User: The target is a DUF2147 domain-containing protein from Hyphomicrobiales, possibly just one domain of it.

Target sequence: MLATVLIVALSAAGAVAQKPQEVDALGCWQTEMRTVPRQGSFYAGYCFLKGGLIAGGELHGVSGSSIEDRWRRLDRTRVMVGGKICSLRRSGDGAKLQISGCPKYAREWFKADPVKVLPPSP

Starting minibinder: NDDDDDDDDDDEEEELSEEEAEELRIIAKIFFIKMKIKMLYHEIVKLLKSGDHDEAEKIIEMFEETVIELVRALKELIKARISQ

Predicted complex (target, then binder):
Amino acid sequence: MLATVLIVALSAAGAVAQKPQEVDALGCWQTEMRTVPRQGSFYAGYCFLKGGLIAGGELHGVSGSSIEDRWRRLDRTRVMVGGKICSLRRSGDGAKLQISGCPKYAREWFKADPVKVLPPSP
Amino acid sequence: NDDDDDDDDDDEEEELSEEEAEELRIIAKIFFIKMKIKMLYHEIVKLLKSGDHDEAEKIIEMFEETVIELVRALKELIKARISQ
Repeated sequence: MLATVLIVALSAAGAVAQKPQEVDALGCWQTEMRTVPRQGSFYAGYCFLKGGLIAGGELHGVSGSSIEDRWRRLDRTRVMVGGKICSLRRSGDGAKLQISGCPKYAREWFKADPVKVLPPSP
Repeated sequence: NDDDDDDDDDDEEEELSEEEAEELRIIAKIFFIKMKIKMLYHEIVKLLKSGDHDEAEKIIEMFEETVIELVRALKELIKARISQ
């Protein structure tokens, strides 16, 4: 008679034990390269670096510029970038970073290969 | 009983020196230059396949200039590491 109630109660207890997961922002992130007929390609990438630096840029066709800004962590799921609060969420498969709340960076990002960012050791 | 606990506050991580911060800026610059190279190469291949050789030559010139930028940024990185 009450077996169903016990199962539900156990499920609720398990959920209470979970800690919020920190969304790691460190490293370099990029979009896919998109080719638009008649306009060229779009490609963007930024690195969140230790010491509160974010640097990278956007490429529109064969043109583009780099930008630099400051960032800091606010809590497990939020960072401040250039005075704007950005919310971070990873995709279910963990390969993507969703940024929202801050217009400049609000989109889906893919992890860039960290080895390609740093030169190899001698 | 040992009161040797680690009371270090992780909120006050080691701050980067000006030299370390400059190195990280150079590394991010290299990352962006590599993105430019990848985009230019993609455009060159596409133009060559379509037979648009005049436009491909223009993009090849931009590619060469961007490779020079990469070499310069690598030299900056080496100088920054040596100065530390």

Where does the binder sit?

Reply: Its first helix lies across target strands, with binder F31, F32, M35 and M39 over a patch including target Y43, G45, C47, G56, G57 and L59. All structures and binding outcomes here are computed, not measured.

User: Is the binder mutant L24N, F32Y, K36R a poorer binder than the start?

Reply: No, it is predicted to be equivalent, so the start remains the incumbent. Y32 covers the same target G56, G57, L59 and S66 as phenylalanine, and R36 still meets target L59. N24 keeps target L49 and swaps packing against K50 for a hydrogen bond to its backbone.

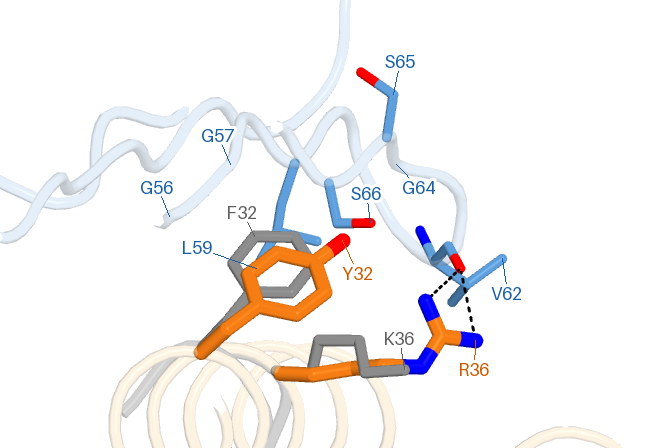
F32Y and K36R near target G56, G57 and L59, with old side chains gray, new ones orange and target residues blue. In every panel, a dashed line is a polar contact in that particular model; some don't hold up in repeat predictions, and the text doesn't count them.

User: Would L24I, R25H, K36I make the binder better?

Reply: Probably not; it looks far worse. No reliable pose emerges. Removing R25's salt bridge to target E68 may contribute, but all three mutations alter interface residues.

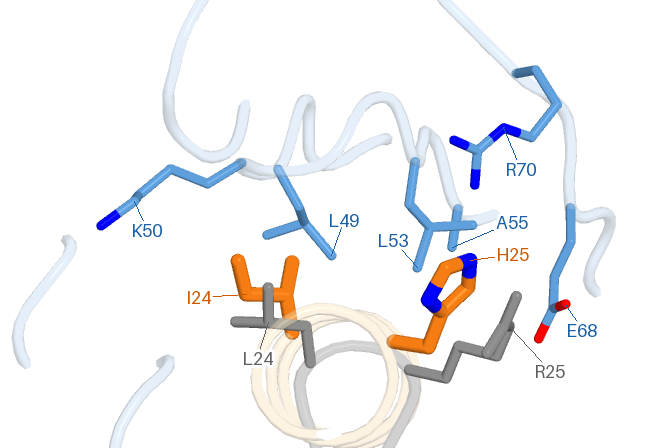
R25H and L24I, overlaid on the earlier pose, near target L49, L53 and E68.

User: Does I27T, F31Y bind more tightly than the incumbent?

Reply: No, much less tightly by prediction, and its placement is uncertain. I27 has no stable contact, whereas F31 nestles against target C28, G45, Y46, C47 and A112, where an added hydroxyl may not fit.

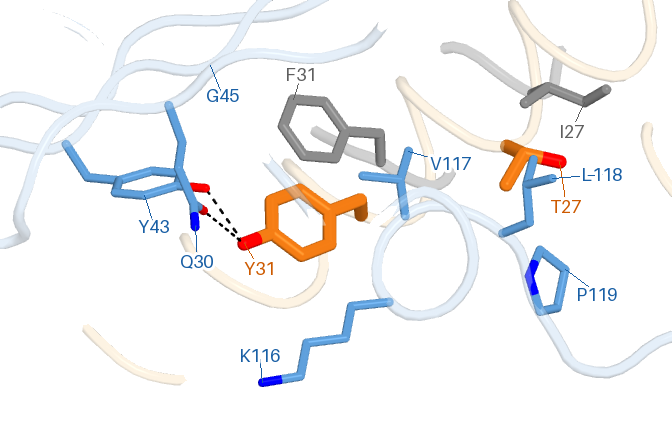
F31Y and I27T near target Q30, Y43, G45 and V117.

User: Is A21V, M35F, M62Q a poorer binder?

Reply: Yes, far poorer in the prediction, with no dependable pose. Flexible M35 lies against target Y43, A44, G45 and L59, where a rigid ring might clash. The mutant also makes position 62, beside target V62, polar.

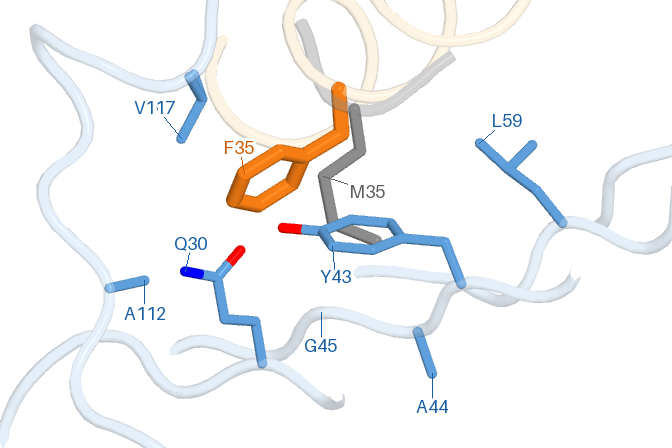
M35F near target Y43, A44, G45 and L59.

User: Would L24M, F31V, L77W improve it?

Reply: Probably not; it looks much worse. V31 only grazes target C28, apparently too short to fill the ring's place. M24 keeps target L49 but loses K50, while W77 reaches target L118.

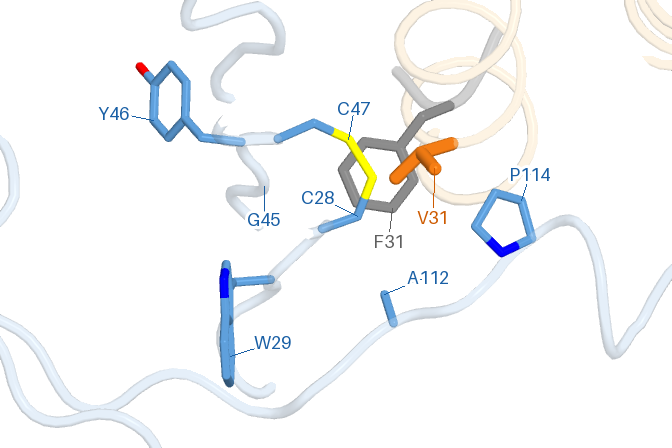
F31V near target C28, G45, C47 and A112.

User: Does A21Y, F32M, M35E bind more tightly?

Reply: No, it is expected to bind far less tightly, and cannot be placed with confidence. It removes the ring over the target's glycines and puts a charge into M35's largely nonpolar site; either could be costly.

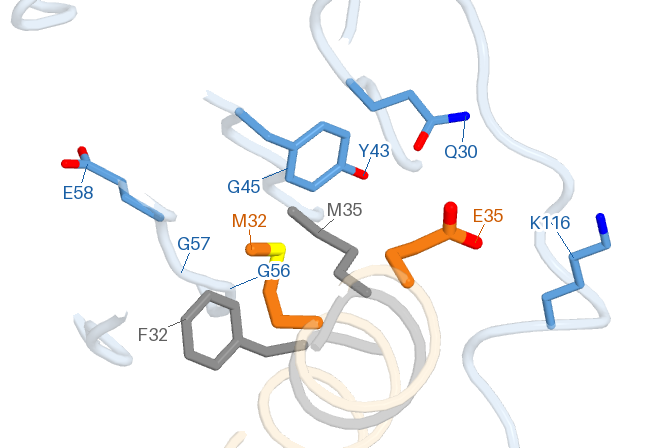
F32M and M35E near target Y43, G45, G56 and G57.

User: Is D6G, E12S a poorer binder?

Reply: No, it is predicted to be better, and becomes the incumbent. E12 has no stable contact, but S12 makes a backbone-to-backbone hydrogen bond with target G52, another bond to R73's backbone, and rests against W71 and R72. Binder D10 and D11 gain contacts too. A small polar side chain plausibly lets this loop settle, although G6, which makes no lasting contact, may help.

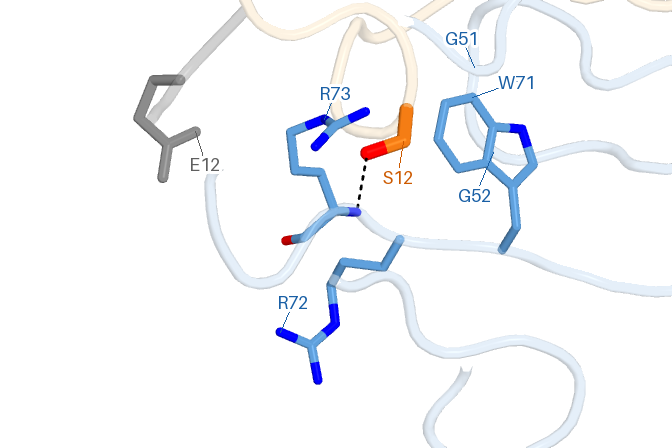
E12S near target G52, W71, R72 and R73, with the old binder overlaid on the new pose.

User: Would D2Q, M62Y, I78F make that one better?

Reply: Probably not; it looks worse. Y62 meets only target V62, as methionine does, F78 loses a faint touch on target L118, and Q2 stays free. Binder L24, I27 and E43 also lose some packing, so the added rings seem to buy nothing.

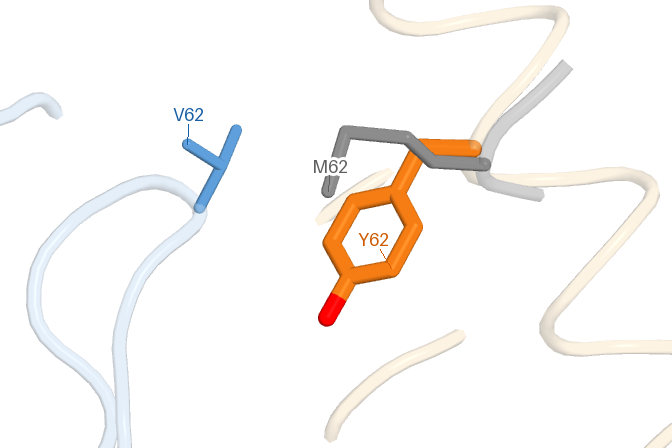
M62Y beside target V62.

User: Does D2N, F32L, L74D bind more tightly?

Reply: No, predicted binding is far weaker. F32 spreads over target G56 to L59, S65 and S66, whereas L32 reaches only G56. Glycines leave an open surface that probably suits a flat ring. D74 also gives up target V117.

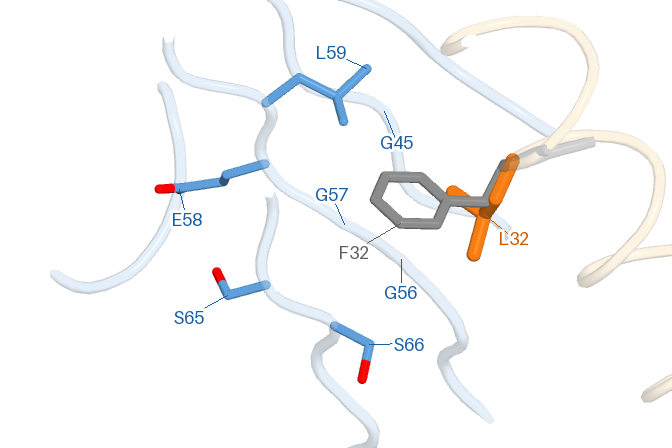
F32L near target G56, G57, L59 and S66.

User: Is S12E, R25I, A28F a poorer binder?

Reply: Yes, much poorer as modelled, with no trustworthy pose. It undoes the serine, removes the salt bridge to target E68 and puts a ring where alanine sits against target C47. The start also has E12, which points toward the other two mutations.

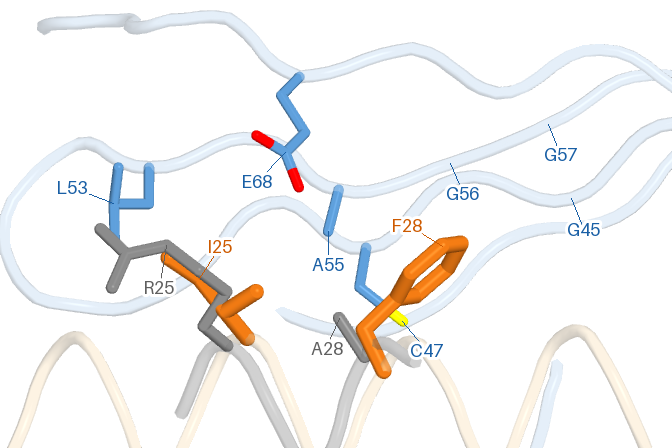
A28F and R25I near target C47, L53, A55 and E68.

User: Would S12V, F32Q, K46H help?

Reply: Probably not; it looks far worse. The pose shifts, and V12, D10 and D11 let go of the target. Q32 hydrogen-bonds to target G56's backbone but covers little of the ring's footprint. H46 loses only marginal contacts.

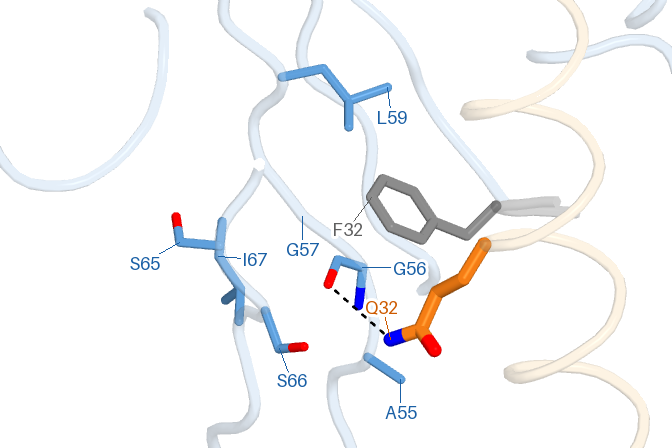
F32Q near target G56, G57, L59 and S66.

User: Does L24F, F31L, F32Y bind more tightly?

Reply: No, about as tightly by prediction, so the incumbent stays. F24 spreads across target C47 to L49 and L53 to A55. L31 retains target G45 to C47, and Y32 hydrogen-bonds to target S65's backbone. The binder's loop loses contacts, including E14's salt bridge to target K50, so gains and losses may cancel.

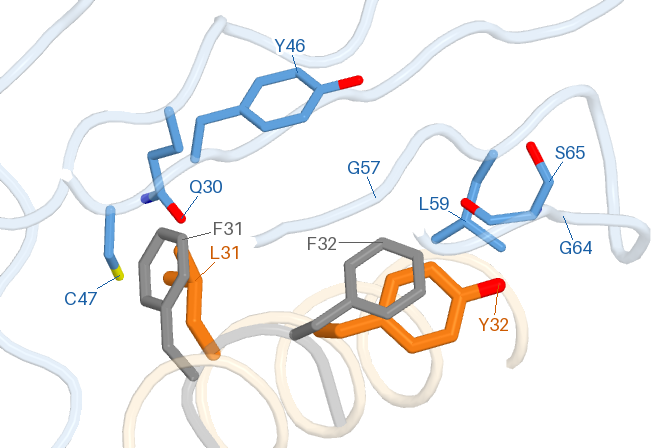
F31L and F32Y near target Y46, C47, G57 and S65.

User: Is E23Y, F32D, R81Q a poorer binder?

Reply: Yes, it is computed to be far poorer, and no convincing pose forms. D32 puts a short acid in the ring's place near target E58, a likely penalty. R81's contacts with target L118 and P119 are also at stake.

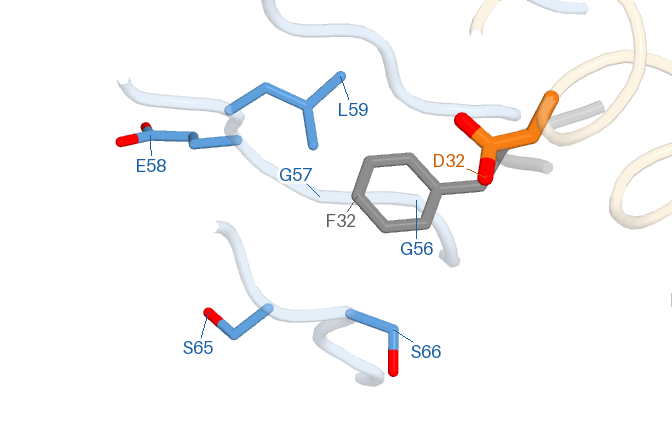
F32D, overlaid on the earlier pose, near target G56, G57, E58 and L59.

User: Would A28L, F32W make the binder better?

Reply: Probably not; it looks much worse. L28 adds target L49 and A55, while W32 gains target G64 but leaves G56 and S66. Binder D10 and D11 detach. The extra bulk may disturb how the helix sits.

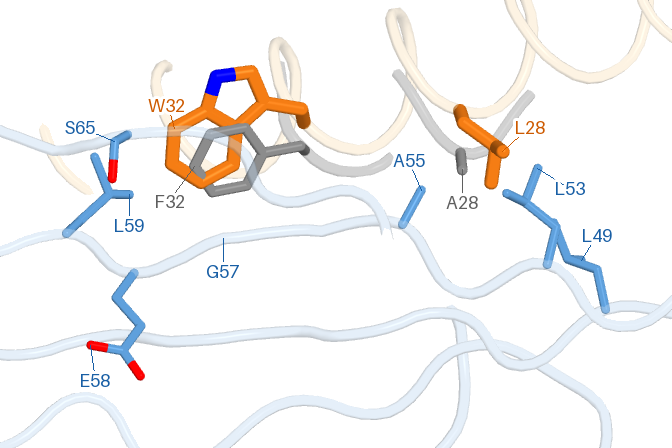
F32W and A28L near target L49, A55, G57 and L59.

User: Does E13I, E14D, L24W bind more tightly?

Reply: No, less tightly in the prediction. I13 loses target R72, the shorter D14 loses the salt bridge to target K50, and W24 keeps only target L49. Binder D10 and D11 come away too. The glutamates probably suit this basic patch.

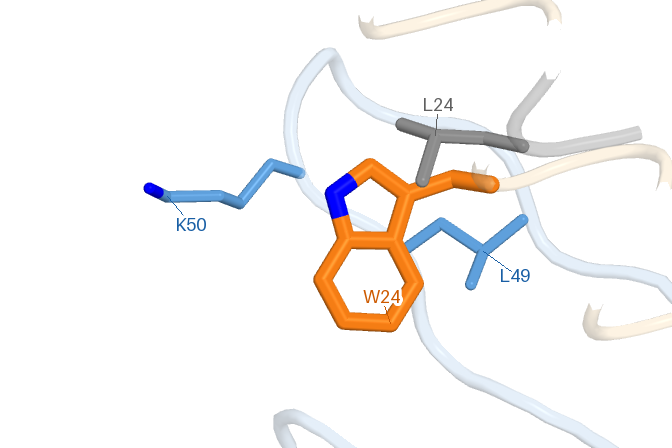
L24W near target L49 and K50.

User: Is F31H, K38R, L74Q a poorer binder?

Reply: No, it is predicted to be better, and takes over as incumbent. H31 keeps a ring against target C28 and C47, reaches Q30 and P114, and hydrogen-bonds to W29's backbone. R38 retains target Y43 and adds a hydrogen bond to Q30, while Q74 loses target V117. The new polar pairings plausibly help, but no mutation is tested alone.

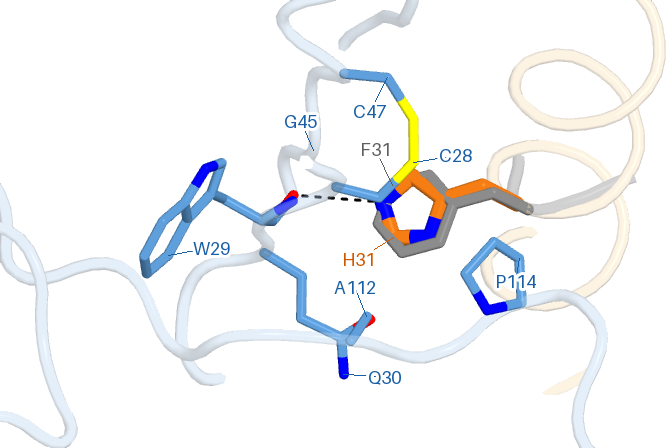
F31H near target C28, W29, Q30, C47 and P114.

User: Which design is best overall?

Reply: That one, carrying D6G, E12S, F31H, K38R and L74Q. Its modelled interface is confident.

Final sequence: NDDDDGDDDDDSEEELSEEEAEELRIIAKIHFIKMKIRMLYHEIVKLLKSGDHDEAEKIIEMFEETVIELVRAQKELIKARISQ

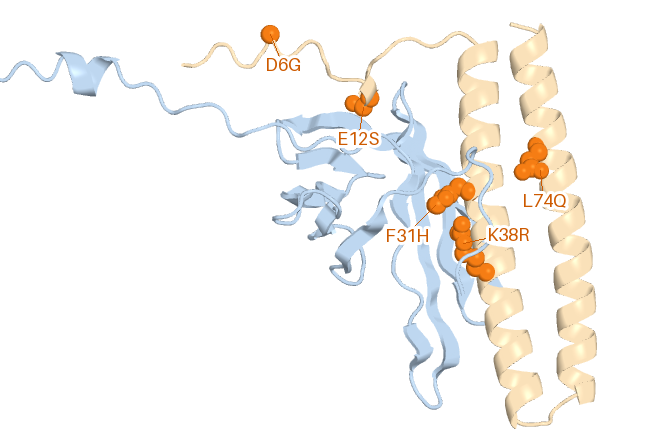
The final complex, with the target pale blue, the binder pale orange and side chains differing from the start as orange spheres.

User: What does this target want from a binder?

Reply: The predictions favor phenylalanine or tyrosine at binder position 32, over target G56, G57 and L59. At 31 they favor histidine, paired with R38 near target Q30, though phenylalanine and leucine also serve. They support keeping A28 small against target C47, M35 flexible and nonpolar, and R25 in place. Binder M39, never varied, adds broad packing. In the loop, they favor S12 beside target G52 and glutamates facing target R72 and K50. Position 24 is more permissive, accepting leucine, asparagine or phenylalanine.

They disfavor tryptophan or non-aromatic residues at 32, valine or tyrosine at 31, bulk at 28, and a ring or acid at 35. Since every mutant combines several mutations, these preferences remain inferences.